# Fitting a nanobody to a bacterial dehydratase

A glutamine on a helix sat at the heart of this site, touched by both CDR2 and CDR3 of a 125-residue nanobody. It belonged to our target, a putative bacterial pterin-4-alpha-carbinolamine dehydratase.

Here is the target: MPAISKLPDADVTRELATLDGWIREGDKITREYKFADFVTAFSFMAGAALAAEKMDHHPEWFNVYNKVRVHLTTHDAGGISAFDFQLARTMDTQARRLLG

And here is the starting binder: EVQLVESGGGVVQPGGSLRLSCAASGFAVEDDVMYWYRQAAGIERELIAAIYIGGIIYLVDSVKGRFTISRDNSENTMYLQMNSLRAEDTGLYYCARVGLGGFGKRRRGKGEMSWGQGTLVTVSS

A model of the two together, with the target as the first chain:
């Protein structure tokens, strides 16, 4: 059976149209989160890391003080897959709780 | 073996309602991402709705406010409730599934896309 399916470009475009702050950069979708302070940014990363580990799909990301930049891609698919959008939407849900 | 069977299509007048069902076997509907696609005659299938693990819902703008996507885990079935139907909603509706699976399990999904056979929705006066 084939490995992880890459989403067609049209599907990526449609998914992105309903996400705030996420853009496509080549074979990745990318968002930067800005939080009130480092503690909040780290709390976001800790919660997101647990969700990522639960689905065995992990972001490329980095943090400077109150900012977290996230890149999502599926290497085994050679591009963007449902795994990336599942994680992106989960991260947005967790961030929303911390930004309010 | 993964199987998806759509039902609930039919002929309806503009402004009417239909509820589509996607009965699943071979996986639990709550463990994977599930989609609704539609295909009008002569056009490529287009993604219109998705329900993600944890119940996160996506709907394209053209159906937002009119359609609702849901799952019934006890019946292992996904639904698409379609209200305020318009002529442009006419088409063949497919459910699809991408196997995401659980953490570290050998039988977790491999990212494969599985499709149902489609159910026809016709909106005409």
């Amino acid at each position: 059976m084939p490995a992880i399916s890459k989403l067609p470009d049209a599907d990526v475009t449609r998914e992105l149209a309903t996400l705030d702050g996420w853009i496509r950069e080549g074979d990745k979708i990318t968002r930067e989160y800005k939080f009130a302070d480092f503690v909040t940014a780290f709390s976001f990363m800790a919660g997101a890391a647990l969700a990522a580990e639960k689905m065995d799909h992990h972001p490329e990301w980095f943090n400077v003080y109150n900012k977290v930049r996230v890149h999502l891609t599926t290497h085994d698919a050679g591009g963007i897959s449902a795994f990336d959008f599942q994680l992106a939407r989960t991260m947005d849900t967790q961030a929303r709780r911390l930004l309010g | 073996e993964v199987q998806l069977v759509e039902s609930g299509g039919g002929v309806v007048q503009p402004g009417g309602s239909l509820r589509l069902s996607c009965a699943a076997s071979g996986f639990a509907v709550e463990d994977d991402v599930m989609y609704w696609y539609r295909q009008a005659a002569g056009i490529e299938r287009e993604l219109i709705a998705a329900i993600y693990i944890g119940g996160i819902i996506y709907l394209v703008d053209s159906v937002k406010g009119r359609f609702t996507i849901s799952r019934d885990n006890s019946e292992n079935t996904m639904y698409l409730q379609m209200n305020s139907l318009r002529a442009e909603d006419t088409g063949l509706y497919y459910c699809a599934r991408v196997g995401l699976g659980g953490f570290g399990k050998r039988r977790r999904g491999k990212g494969e896309m599985s499709w149902g056979q489609g159910t026809l929705v016709t909106v005409s006066s």

Every structure and binding change we'll discuss was computed, not measured. Numbering runs sequentially along each chain, without an antibody scheme.

That glutamine was Q86. Elsewhere, the binder's framework met target D11, R14 and E15 on another helix, and its CDR3 backbone paired with target S5 in a loop. We'll compare each design with the baseline, the best design up to that point.

## 1. Y35R

We begin in the binder's CDR1, where Y35 only grazed target L7, E15 and A82. For the Y35R variant, predicted affinity fell relative to the baseline, so Y35 stayed. No reliable pose emerged, but a long, charged arginine may have been hard to accommodate beside leucine and alanine.

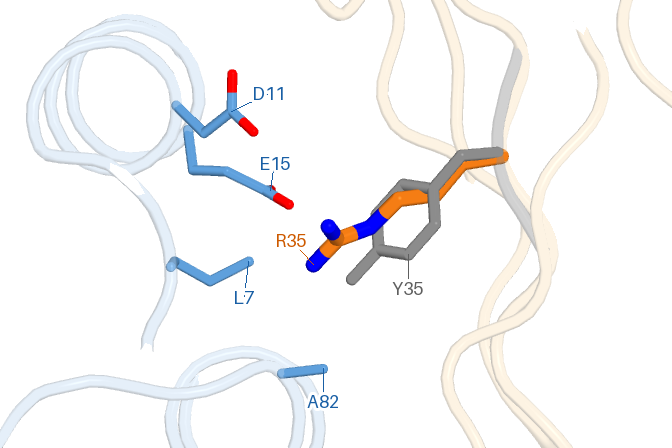
Y35R overlaid on the earlier pose, with the old side chain gray, the new one orange, and target L7, D11, E15 and A82 blue. Each close-up shows one of several predicted models, with close polar atoms joined by dashes; a bond that most other predictions lack is treated as absent in the text.

## 2. I53H, V98L and L100E

In CDR2, I53 lay against target Q86 and made a backbone hydrogen bond to it. In CDR3, V98 touched target A82, and L100 touched target F83 and Q86. The short version: likely worse binding, and the edits were dropped. The new contacts were uncertain. Putting polar groups in place of hydrophobic ones could have hurt, as could extra bulk at 98.

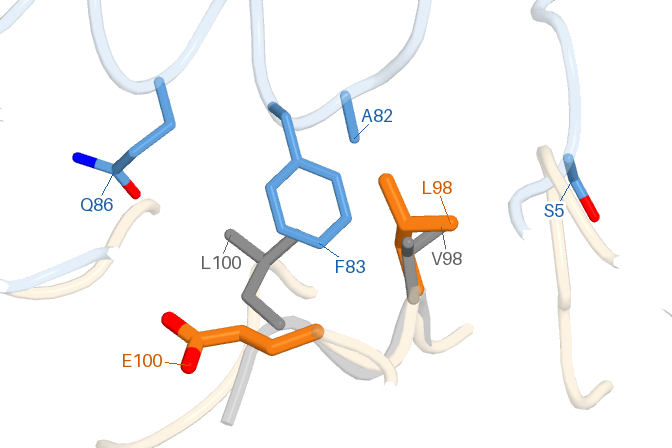
L100E and V98L overlaid on the earlier pose, near target S5, A82, F83 and Q86.

## 3. L100I

Here the leucine resting on target F83 and Q86 became its isomer. The predicted effect on binding was favorable, and L100I entered the baseline. I100 kept those contacts and also reached target M55. Moving the branch closer to the backbone probably fitted this largely hydrophobic patch better.

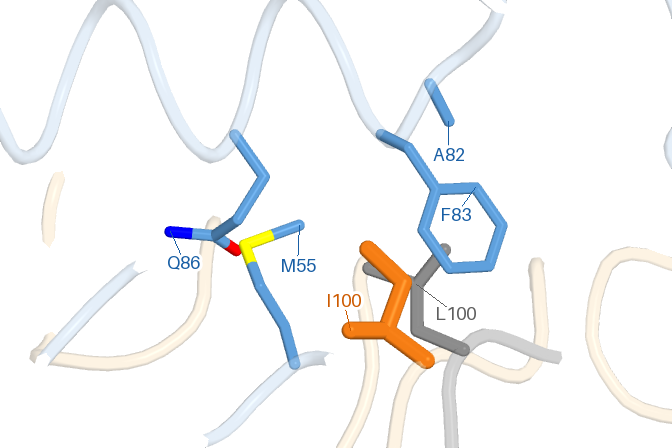
L100I with target M55, A82, F83 and Q86.

## 4. Y35F, R107N and M113T

Binder Y35 brushed target L7, E15 and A82. In CDR3, R107 formed a salt bridge with target D56, and M113 made a backbone hydrogen bond to target S5. For this variant, computed affinity fell sharply, and the baseline stood. The binder could not be placed with confidence. Asparagine cannot form that salt bridge, but the lost hydroxyl at 35 or the branching at 113 might also have mattered.

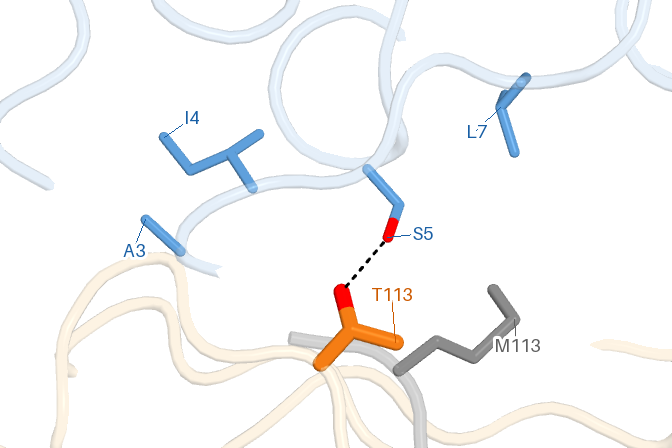
M113T with target A3, I4, S5 and L7.

## 5. E112D

This edit kept the charge but shortened E112, a CDR3 residue in faint contact with target A3 and S5. In short, binding was likely worse, so E112 remained. With no dependable new pose, such light contacts don't explain the loss.

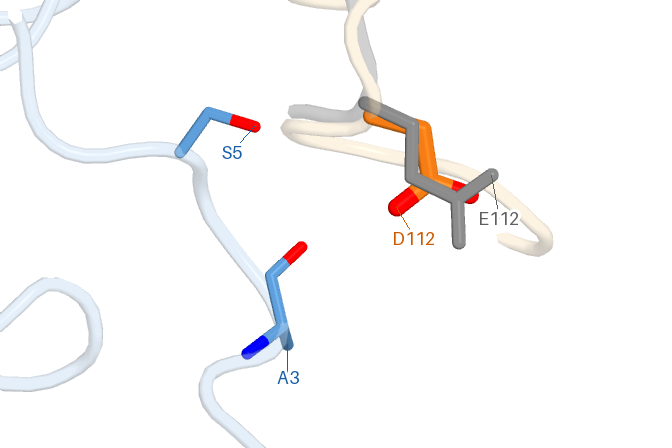
E112D beside target A3 and S5.

## 6. Y52N, Y58N and I100Y

In CDR2, Y52 hydrogen-bonded to target E15 and lay against F85, Q86 and R89, while Y58 covered target R14, E15, T18 and R89. Binder I100 touched target M55, F83 and Q86. The modelled effect was strongly unfavorable, and nothing was kept. No convincing complex emerged. Small, polar asparagines probably could not replace the broad rings, though tyrosine might also have crowded position 100.

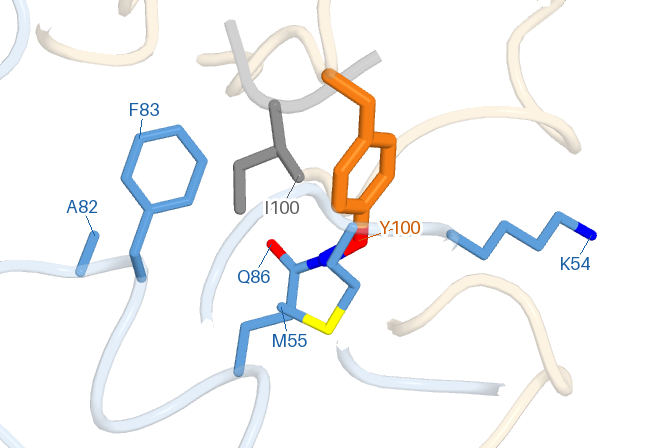
I100Y with target K54, M55, A82, F83 and Q86.

## 7. V33Y

Back in CDR1, the compact V33 rested on target Q86. For V33Y, expected affinity fell far below the baseline, and valine stayed. The pose was uncertain, but a plausible reading is that the ring needed more room than the target helix allowed.

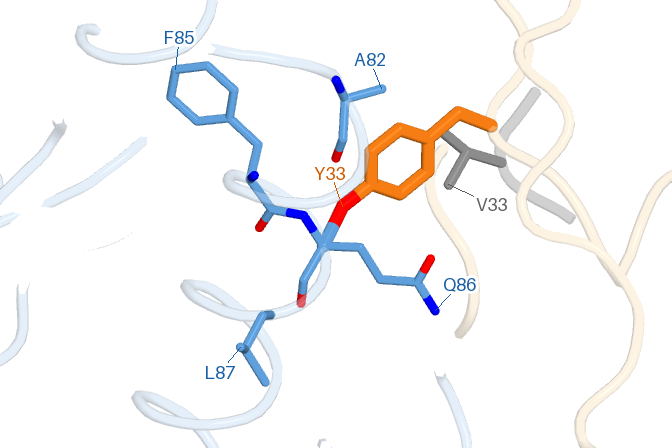
V33Y with target A82, F85, Q86 and L87.

## 8. M113V

Recall that binder M113 made a backbone hydrogen bond to target S5. The short version for M113V: likely worse binding, so methionine was retained.

V113 only skimmed S5, and binder G111 lost its own backbone bond to that serine. Binder K110 gained a salt bridge with target D56 and a hydrogen bond to its backbone, apparently too little compensation. Valine's branching may have shifted the CDR3 backbone away from S5.

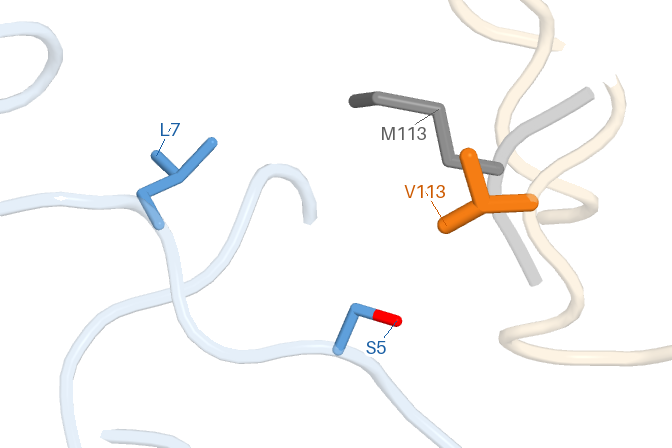
M113V beside target S5 and L7.

## 9. I53M

Binder I53 held target Q86 through packing and a backbone hydrogen bond. The predicted effect of I53M was essentially null, and the baseline kept isoleucine. Methionine made the same contacts, which suggests that either hydrophobic side chain could serve while the backbone stayed in place.

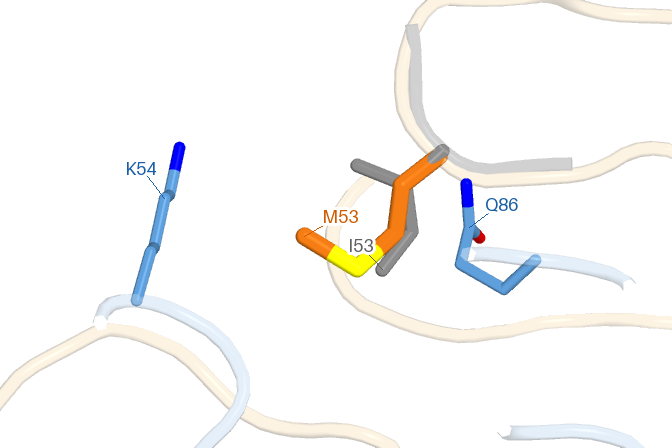
I53M with target K54 and Q86.

## 10. K110Y

In CDR3, K110 leaned on target F83. For the K110Y variant, predicted affinity rose, and this became the baseline. Y110 kept F83 and added target I4. An aromatic ring probably bridged these hydrophobic residues better than a flexible chain ending in a charge.

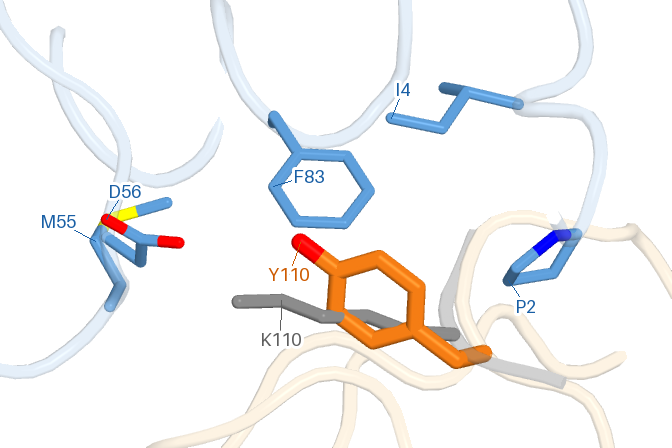
K110Y with target P2, I4, M55, D56 and F83.

## 11. V33L

In this baseline, binder V33 lightly touched target A82 and Q86. Leucine meant one more carbon. In brief, binding was likely much worse, and the edit was discarded. There was no trustworthy pose, but with both leucine and tyrosine faring badly, tight space seemed a reasonable explanation.

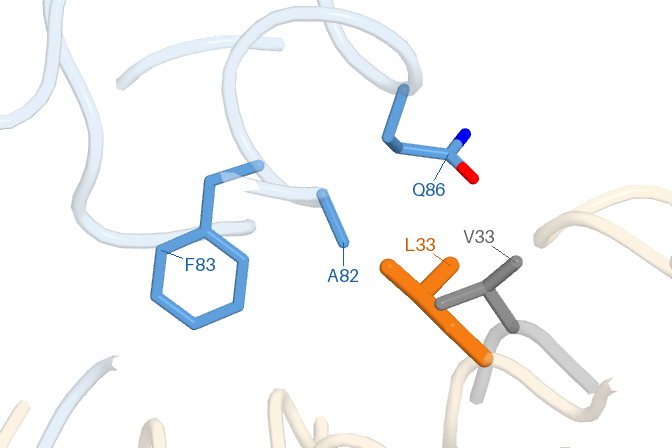
V33L with target A82, F83 and Q86.

## 12. L59F

L59, in CDR2, scarcely reached target T18. The computed effect of L59F was about neutral, so leucine stayed. F59 was just as marginal a contact, suggesting that the ring found little to grip. Notice that binder Y58 lost its hydrogen bond to the target's R14 backbone at no evident cost.

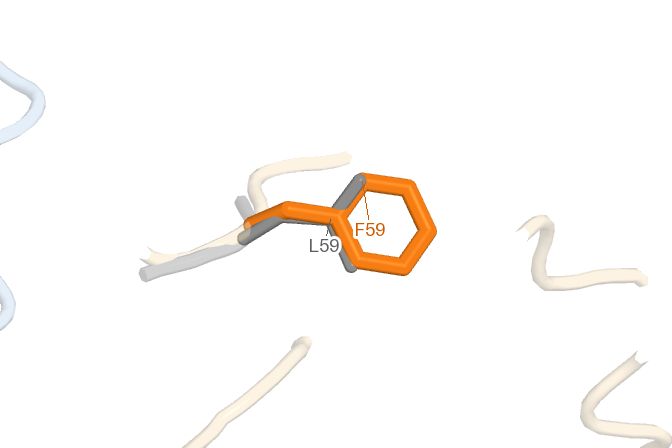
L59F, with no target residue close enough to be drawn.

## 13. F103E

The CDR3 ring of F103 lay against target E53 and K54. For F103E, modelled affinity stayed roughly level, and the baseline was unchanged. E103 made no lasting target contact, while binder E112 settled against target A3. Perhaps the ring contributed little, or the new contact offset its loss.

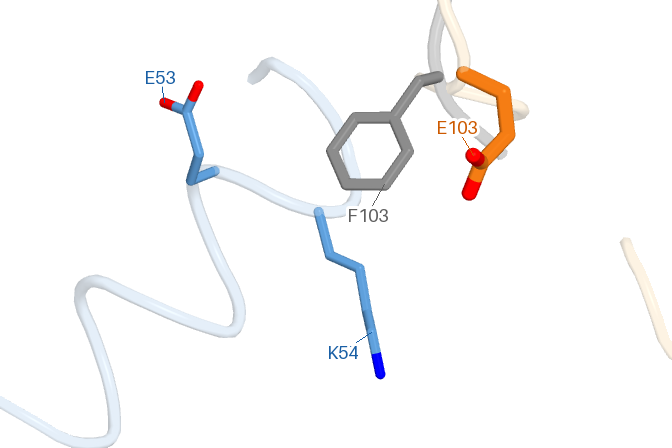
F103E beside target E53 and K54.

## 14. V33Y, Y35N and G111L

Binder V33 grazed target A82 and Q86, and binder Y35 grazed target E15 and A82. In CDR3, G111 paired backbone to backbone with target S5. The short version: likely far worse binding, with no edit carried forward. The new contacts were unresolved. V33Y had already done badly alone and may have been enough, so we can't judge the other two separately.

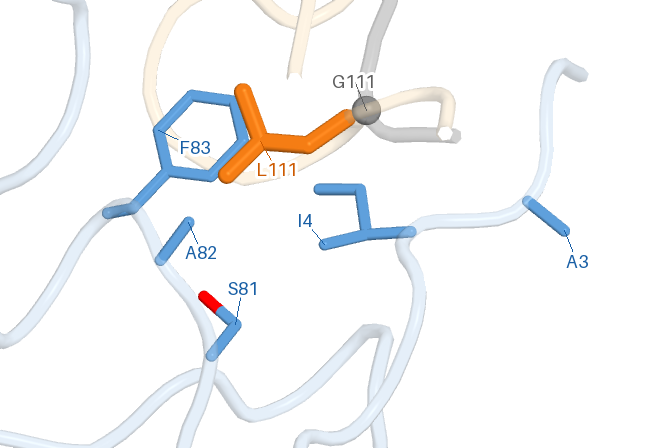
G111L overlaid on the earlier pose, near target A3, I4, S81, A82 and F83.

## 15. Y52H, V98W and M113Y

Binder Y52 hydrogen-bonded to target E15 and covered F85, Q86 and R89. In CDR3, V98 sat on target A82, and M113 made its backbone bond to target S5. The expected effect on binding was strongly unfavorable, and the baseline held. No pose was reliable. Tryptophan may have overfilled valine's space, but either accompanying edit could also have disturbed the interface.

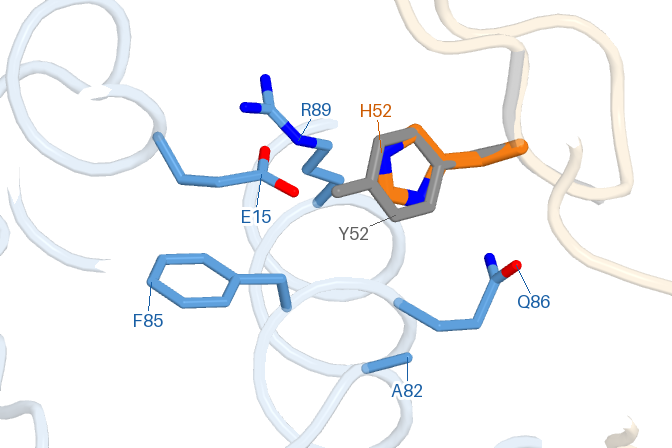
Y52H overlaid on the earlier pose, near target E15, A82, F85, Q86 and R89.

## 16. Y52F, Y58F and F103M

Besides their ring contacts, binder Y52 hydrogen-bonded to target E15, and binder Y58 to the target's R14 backbone. Binder F103 touched target E53 and K54. For this variant, predicted affinity rose, and all three edits joined the baseline.

Both hydrogen bonds disappeared, yet F52 still covered target F85, Q86 and R89, and F58 still covered target R14, E15, T18 and R89. M103 had no persistent contact. Burying a hydroxyl can cost more in lost hydration than its bond repays, which may have applied here, though this design isolated no single edit.

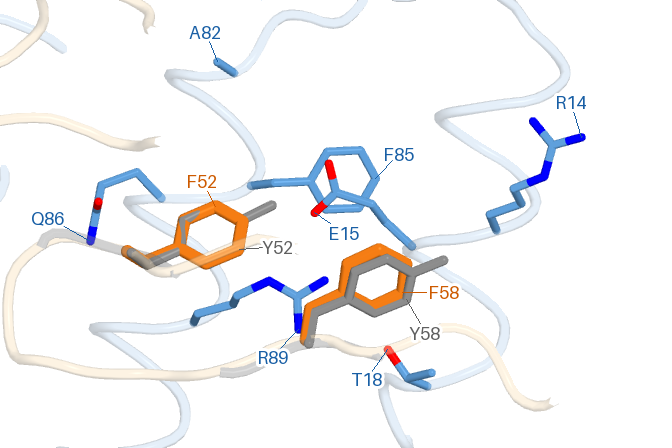
Y58F and Y52F with target R14, E15, T18, A82, F85, Q86 and R89.

## 17. F52Y

This edit returned the hydroxyl to binder F52, which rested on target F85, Q86 and R89. In short, there was likely no change, and F52 stayed. Y52 kept that packing and regained the hydrogen bond to target E15. That hydroxyl therefore seemed to break even, pointing to Y58F, F103M or both as the source of the previous gain.

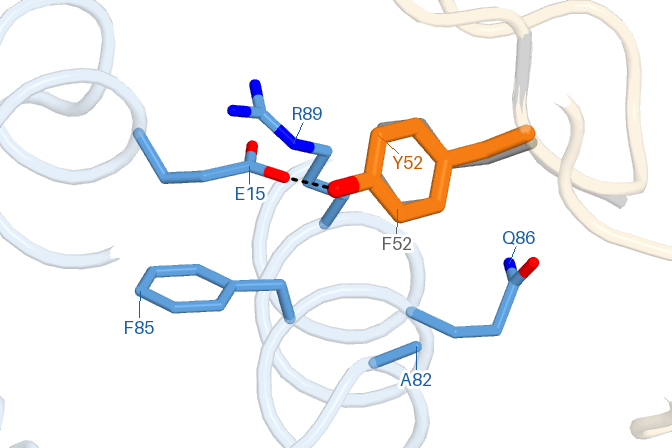
F52Y with target E15, A82, F85, Q86 and R89.

## What this target wants from a binder

Design 16 was the best overall, carrying Y52F, Y58F, L100I, F103M and K110Y. It was predicted to bind far better than the start, with a confidently modelled interface.

Here is its sequence: EVQLVESGGGVVQPGGSLRLSCAASGFAVEDDVMYWYRQAAGIERELIAAIFIGGIIFLVDSVKGRFTISRDNSENTMYLQMNSLRAEDTGLYYCARVGIGGMGKRRRGYGEMSWGQGTLVTVSS

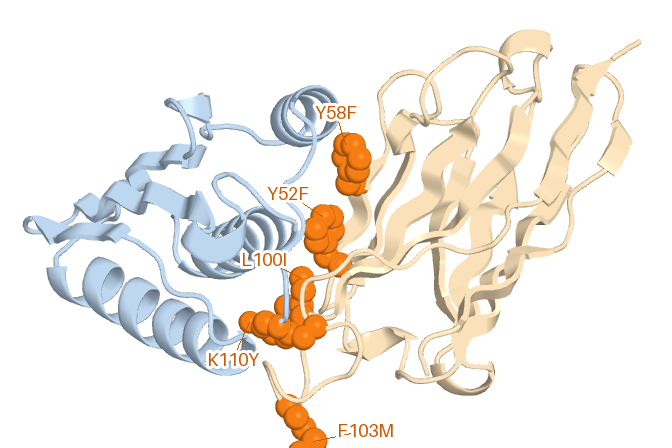
The whole final complex, with the target pale blue, the binder pale orange, and side chains that differ from the start as orange spheres.

So what should we take away? The predictions favor aromatic rings at binder positions 52 and 58, spread across the target helices around E15, Q86 and R89. Phenylalanine and tyrosine served about equally at 52, as did isoleucine and methionine at 53. In CDR3, they favor isoleucine at 100 and tyrosine at 110, covering the hydrophobic patch of target I4, M55 and F83.

The best design also kept binder V98 against target A82, and the backbone bonds from binder G111 and M113 to target S5. Binder Y37, E46, L47 and V60 met the target's D11 to E15 stretch, and binder I56 met target R89, but alternatives there went untested. Binder positions 59 and 103 appeared tolerant.

As for what to avoid in the binder, the predictions argue most clearly against enlarging V33, and also against arginine at 35, aspartate at 112 and valine at 113. They favor close hydrophobic packing, a compact side chain at 33, and a CDR3 backbone that stays paired with target S5.